# Side-chain swaps in a minibinder against IL-13 receptor alpha-1

The target is a fibronectin type-III domain of human interleukin-13 receptor subunit alpha-1, and the binder is a 67-residue helical miniprotein.

Target sequence: KPDPPHIKNLSFHNDDLYVQWENPQNFISRCLFYEVEVNNSQTETHNVFYVQEAKCENPEFERNVENTSCFMVPGVLPDTLNTVRIRVKTNKLCYEDDKLWSNWSQEMSIGKK

Starting design: SRRALRRAIMNFAVREYNRVRARYPGDRREYRREIRRLKRIQREALRAVDSFASPEEALAELRREVQ

In silico complex, binder last:
């Protein structure tokens, strides 16, 4: 029953969408599984990525922000509106609680309508 | 339609990106090289979107380009 992740930043770099979020507090990072959903109504695409221990190299994002994760989505159209939301679950081997997904994070969008 | 063509190209690209990510989980050099290649293929297909007669034709061409 972790709290939803909090999306900190979305950024485009060379047609790649970089997503940075705060991990839920009081959880070991290797024990967390993320679902990153990217919706684009203009291309009618809905893509979901399953992510564990995500790191990415975006010079615009501050390095070493504590308790954060970063994921890169390649080949996104920056001239279209992309809406992102993220949820998290715990690994049952790490925690006694059931492997229930958190609620979705707030939606955050980037790109042009 | 042009919208359907763009959707087909984008969905194909996402599947290929996921396949590459699963294939090279710790090899950043090979991963980057393959991602660059797929990005080029995707970009060229989107630029030439009006040249495809159907989503099926676009997918057939994209499959040939990847393998």
């Amino acid at each position: 029953k972790p709290d939803p992740p909090h999306i900190k930043n979305l950024s485009f770099h060379n047609d790649d969408l970089y997503v940075q979020w705060e991990n839920p507090q009081n959880f070991i990072s290797r024990c967390l599984f993320y679902e990153v959903e990217v919706n684009n109504s203009q291309t009618e695409t809905h893509n979901v990525f399953y992510v564990q221990e995500a790191k990415c190299e975006n010079p615009e994002f501050e390095r070493n922000v504590e308790n954060t994760s970063c994921f890169m989505v390649p080949g996104v159209l920056p001239d279209t509106l992309n809406t992102v939301r993220i949820r998290v679950k715990t690994n049952k081997l790490c925690y006694e609680d059931d492997k229930l997904w958190s609620n979705w994070s707030q939606e955050m969008s980037i790109g042009k309508k | 339609s042009r919208r359907a063509l763009r959707r087909a190209i984008m969905n194909f690209a996402v599947r290929e990106y996921n396949r590459v990510r699963a294939r090279y989980p710790g090899d950043r050099r090979e991963y980057r090289r393959e991602i660059r290649r797929l990005k080029r293929i995707q970009r060229e297909a989107l630029r030439a979107v009006d040249s495809f007669a159907s989503p099926e034709e676009a997918l057939a061409e994209l499959r040939r380009e990847v393998q």

All structures and binding effects here are computed, and it would take experiments to confirm them.

Helix 1 lies along the target's strands. Its Arg3 and Arg7 form salt bridges with target Glu44, while Met10, Val14, Tyr17, Asn18 and Arg21 cover a target surface made of Thr45, Asn47, Phe49, Phe71, Pro74 and Leu77. From helix 2, Ile35 rests on target Pro74 and Gln42 hydrogen-bonds to the backbone of target Gly75. Binder Lys39 pairs with target Asp16, and binder Arg28 and Arg32 with target Glu57.

## R7Y and R21Y

With R7Y and R21Y in place, the target is predicted to be engaged worse than by the starting design. Binder Tyr21 gains hydrogen bonds to the backbone of target Tyr50 and Val51, but the pose shifts and both salt bridges to target Glu44 disappear. That loss may outweigh the gain, though neither swap is tested alone.

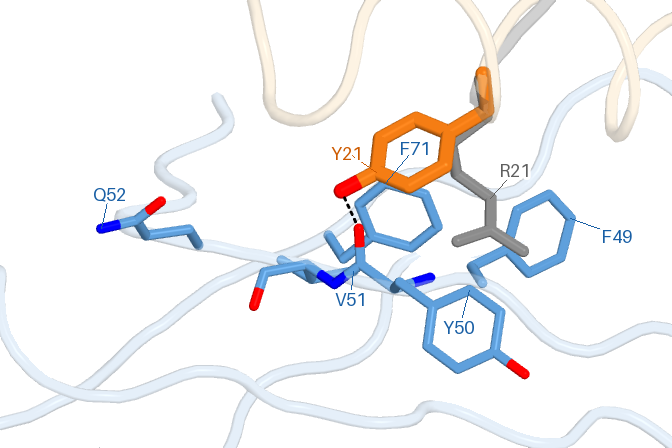
R21Y near target Phe49, Tyr50, Val51 and Phe71, with the old binder overlaid on the new pose, the old side chain gray, the new orange and target residues blue. Dashes in these pictures mark polar contacts in a single prediction; only those that persist from model to model count as bonds in the text.

## L46F

For L46F, the direction of predicted binding is downward. Binder Leu46, on helix 2, only grazes target Leu77, yet the mutant cannot be placed reliably. There may be too little room for a rigid ring.

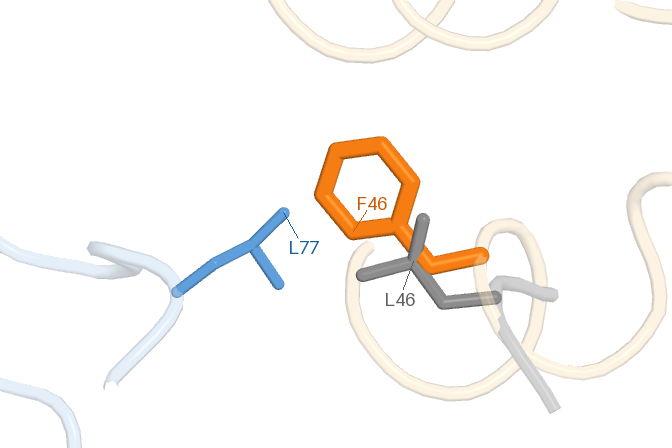
L46F beside target Leu77.

## L46Y

L46Y seems to diminish predicted affinity too. The light touch on target Leu77 again gives way to an uncertain pose. Adding a hydroxyl brings no rescue, which suggests that aromatic bulk is the shared problem.

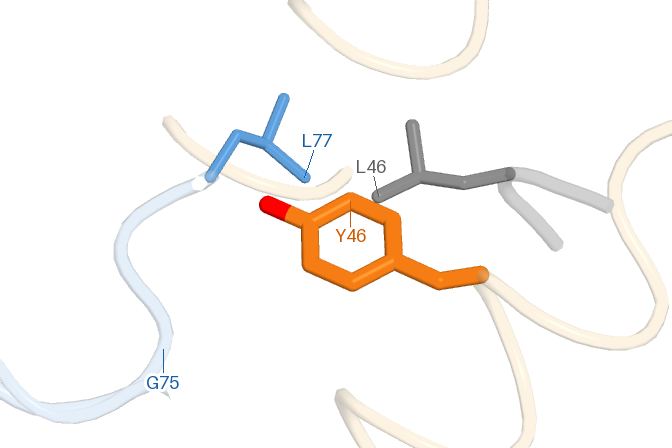
L46Y with target Gly75 and Leu77.

## R7K and N11D

Following R7K and N11D, the binder is expected to hold about as tightly as the start. Its Lys7 trades the salt bridge with target Glu44 for a backbone hydrogen bond. Its Asp11, also on helix 1, skims target Thr45 and Asn47 just as the similarly shaped asparagine does. Neither swap is kept.

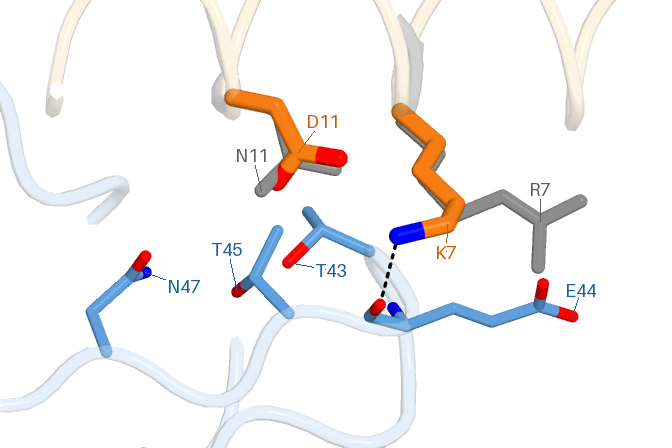
R7K and N11D with target Thr43, Glu44, Thr45 and Asn47.

## V14R and K39Q

V14R with K39Q is worth a look, because it severely impairs modelled binding, leaving no dependable pose. One swap puts a long, charged chain where valine meets target Asn47 and Phe49. The other removes the charge that pairs with target Asp16. Either could be responsible.

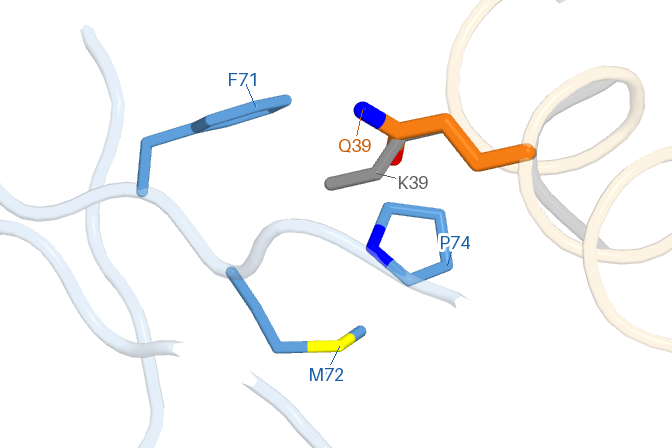
K39Q overlaid near target Phe71, Met72 and Pro74.

## V14A and Y17F

For the V14A and Y17F mutant, computed binding strength grows slightly. Binder Ala14 keeps target Asn47 but lets go of Phe49, while binder Phe17, lacking tyrosine's hydroxyl, touches target Gly75 as well as Pro74. Trimming these side chains may help helix 1 settle. Both swaps go forward in the best design so far.

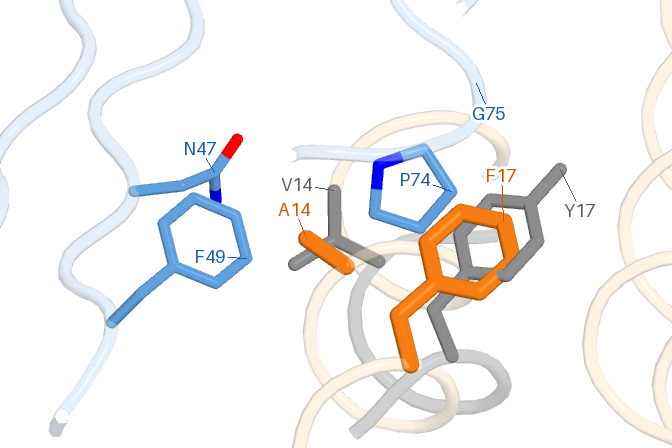
V14A and Y17F with target Asn47, Phe49, Pro74 and Gly75.

## P55V

With P55V in place, the target is predicted to be engaged better than by the best design so far, and the swap is kept. Neither proline nor valine at this helix 3 position makes lasting contact with the target, so contacts don't explain the gain. An effect on the binder's own fold is possible.

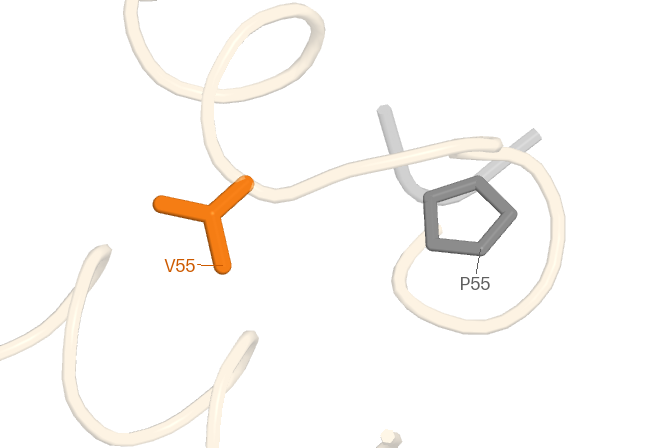
P55V in overlay, with no target residue close enough to draw.

## N11T

N11T sends predicted binding upward and is carried forward. In the current background, binder Asn11 hydrogen-bonds to target Asn47, whereas threonine merely brushes target Thr45 and Asn47. A lost hydrogen bond hardly explains a gain, but a compact side chain may fit better or cost less to strip of water.

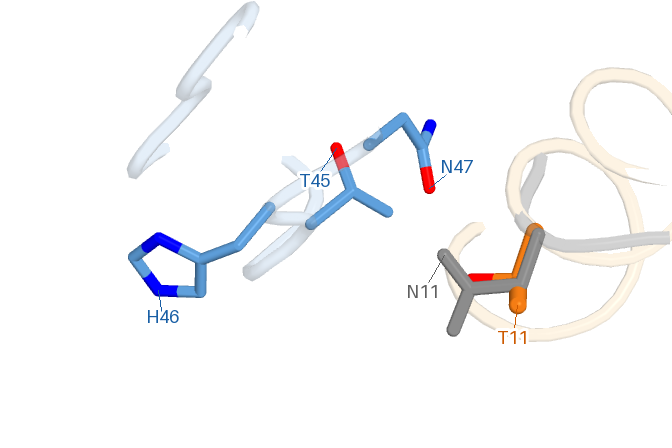
N11T beside target Thr45, His46 and Asn47.

## T11H and N18W

T11H with N18W seems to diminish predicted affinity sharply, and no trustworthy pose emerges. Binder Asn18 by now hydrogen-bonds to the backbone of target Val48 and Tyr50, a job suited to a small amide that can both donate and accept. Tryptophan probably cannot replace it, and histidine may add crowding at position 11.

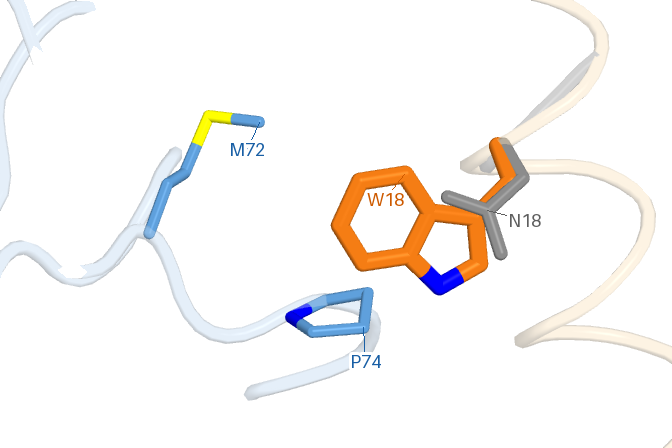
N18W overlaid near target Met72 and Pro74.

## R7K

Following R7K alone, the binder is expected to bind about as tightly as the best design so far. Lysine still lies against target Glu44 and Thr45 but lacks arginine's salt bridge, so that one bridge looks dispensable. Binder Arg7 stays.

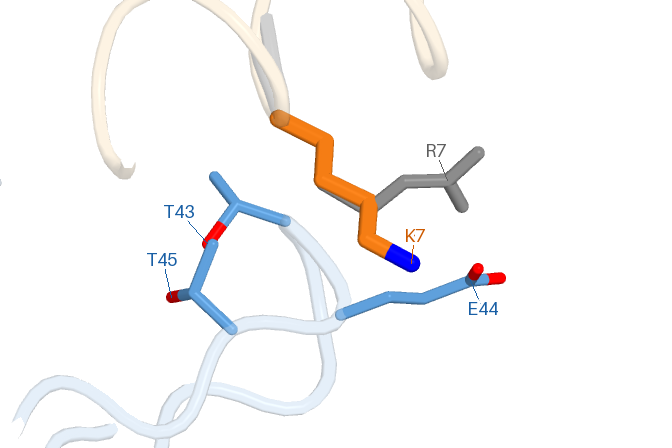
R7K with target Thr43, Glu44 and Thr45.

## R43Y

R43Y deserves a look, because it hardly moves computed binding. Helix 2 loses a salt bridge to target Asp15, and the tyrosine finds no stable partner. New hydrogen bonds from binder Arg3 and Arg7 to the target backbone may compensate. The swap is not kept.

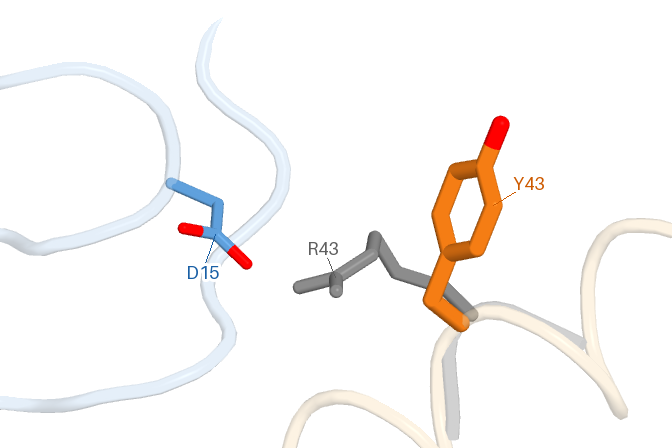
R43Y near target Asp15.

## R21Q

For the R21Q mutant, predicted binding strength persists. Glutamine keeps the contact with target Phe71 and adds a hydrogen bond to the backbone of target Tyr50, with no net benefit. The positive charge appears unnecessary, though arginine is retained.

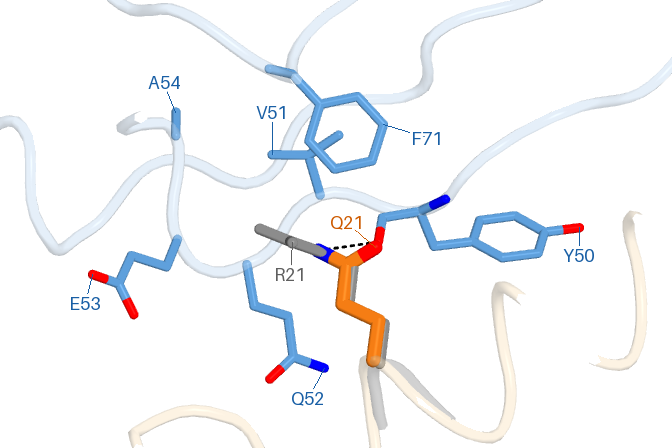
R21Q with target Tyr50 through Ala54 and Phe71.

## T11D

With T11D in place, modelled engagement is worse than for the best design so far. Aspartate restores a hydrogen bond to target Asn47, but binder Phe17 loses its current contact with target Phe49. Asparagine and aspartate can both make this bond and both trail threonine, so fit plausibly matters more here.

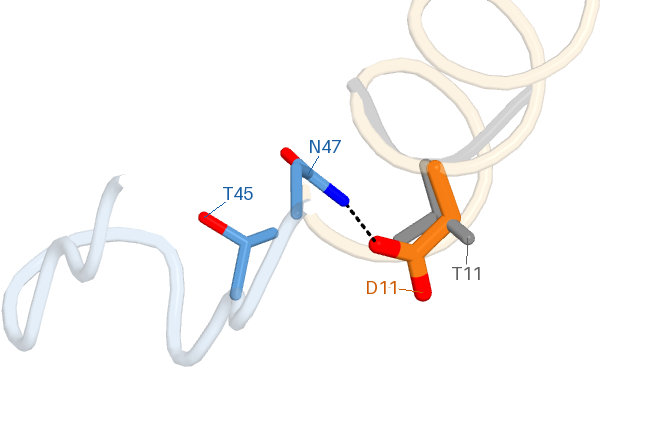
T11D beside target Thr45 and Asn47.

## A14V

For A14V, predicted binding heads steeply downward. Both side chains touch target Asn47 and Phe49 in this background, but with valine, binder Arg7 loses its bridge to target Glu44, Met10 leaves target Thr43, and Phe17 leaves target Phe49. The branched side chain may wedge helix 1 out of position. The effect is much larger than the earlier gain from V14A with Y17F, suggesting that context matters.

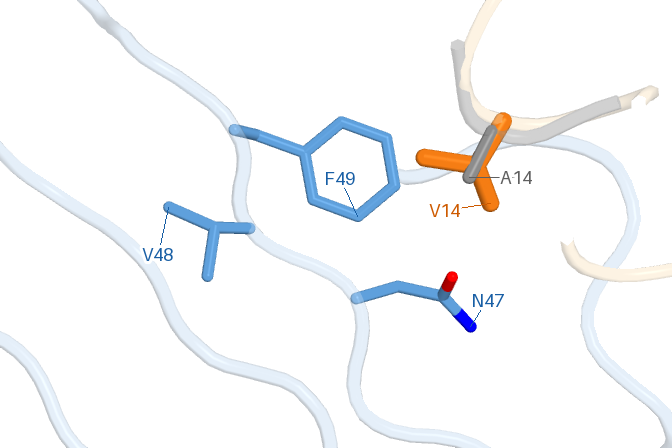
A14V with target Asn47, Val48 and Phe49.

## K39H

K39H seems to cut computed affinity drastically. Binder Lys39 bridges target Asp15 and Asp16, whereas histidine only rests against target Met72 and Pro74. The pose shifts, and binder Arg3 abandons target Glu44 for Asp79. Shorter and mostly uncharged, histidine is probably a poor match for the acidic pair.

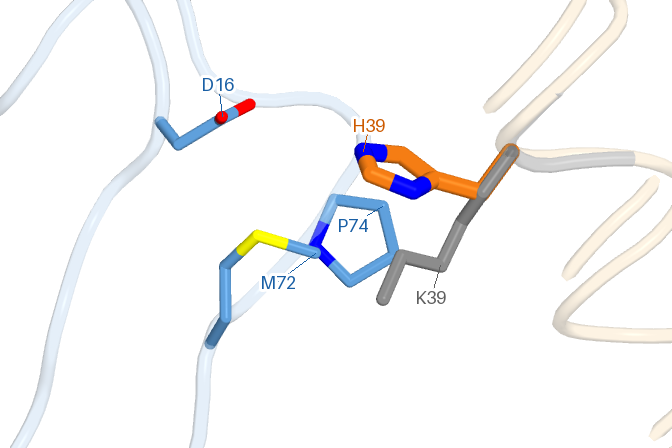
K39H overlaid near target Asp16, Met72 and Pro74.

## R21N

Following R21N, binding is expected to stay about as tight, and the swap is not adopted. Even the short asparagine reaches target Phe71. New binder contacts with target Glu53 and Lys55 may balance those lost at target Thr43 and Thr45.

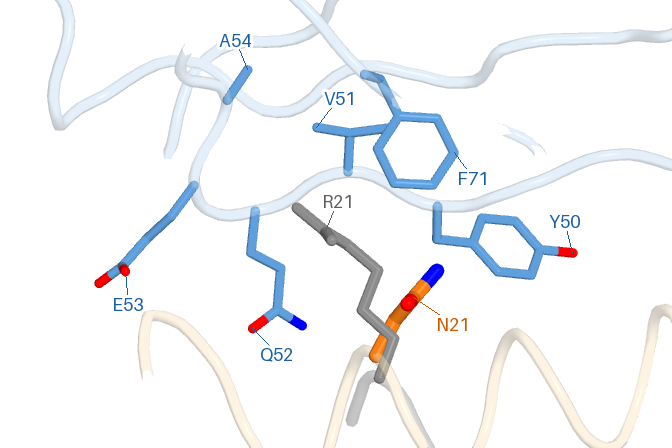
R21N with target Tyr50 through Ala54 and Phe71.

## F17Y

F17Y is informative, because it leaves predicted binding about level. Tyrosine holds on to target Pro74 while losing target Phe49 and Gly75, so either ring seems adequate. Together with A14V, this points to alanine as the useful half of the earlier pair. Binder Phe17 stays.

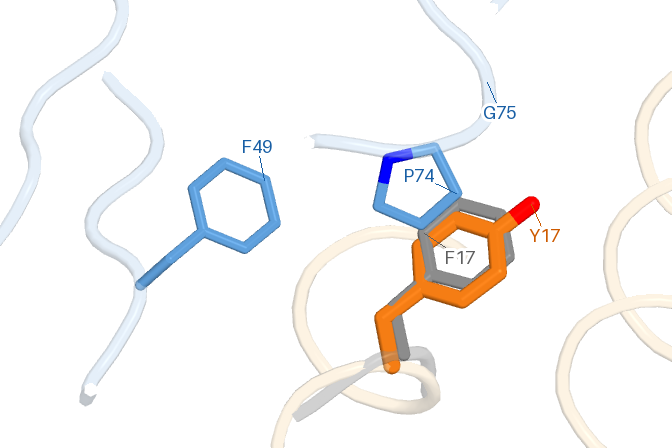
F17Y with target Phe49, Pro74 and Gly75.

## R7N and K39L

For the R7N and K39L mutant, modelled binding strength shrinks greatly, and the pose is unresolved. The swaps remove the charges that pair with target Glu44, Asp15 and Asp16. K39H makes the lost lysine a likely contributor, but this mutant cannot separate the two.

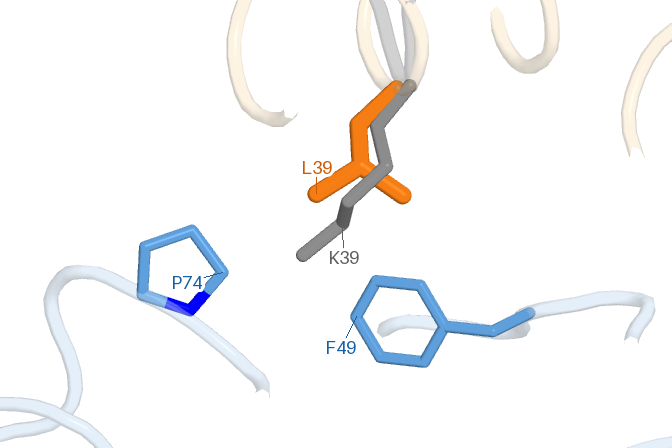
K39L overlaid near target Phe49 and Pro74.

## The final design: N11T, V14A, Y17F and P55V

The best design overall carries these four swaps. It is predicted to bind far better than the start, with a confidently modelled interface.

Final sequence: SRRALRRAIMTFAAREFNRVRARYPGDRREYRREIRRLKRIQREALRAVDSFASVEEALAELRREVQ

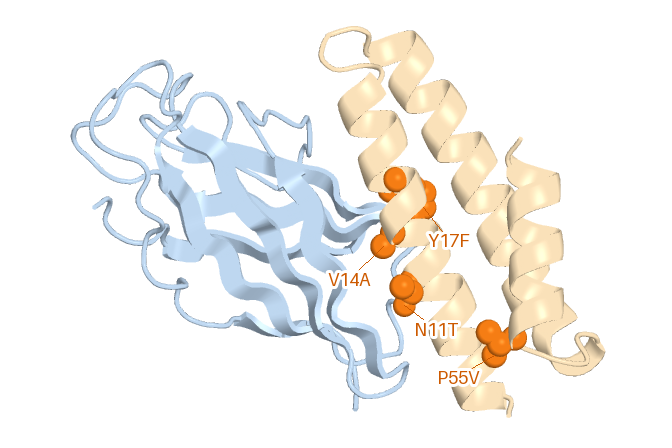
The final complex, with the target pale blue, the binder pale orange and the changed side chains as orange spheres.

## What this target wants

The predictions favor compact side chains where helix 1 crosses target Thr45, Asn47 and Phe49: alanine at binder position 14 and threonine at 11. Either phenylalanine or tyrosine serves at 17, over target Pro74. Binder Asn18 and Gln42 bond to the target backbone and look worth preserving, although neither is tested alone. Away from the interface, valine is favored over proline at binder position 55.

Among the charges, binder Lys39, facing target Asp15 and Asp16, appears to matter most, since every mutant without it is predicted to bind far worse. Binder Arg3 and Arg7 hold target Glu44, with lysine acceptable at 7, while positions 21 and 43 tolerate losing their charge.

The predictions argue against aromatic rings at binder position 46, valine at 14 and aspartate at 11. Arginine at 14, histidine at 11 and tryptophan at 18 are also suspect, but only on the evidence of paired swaps.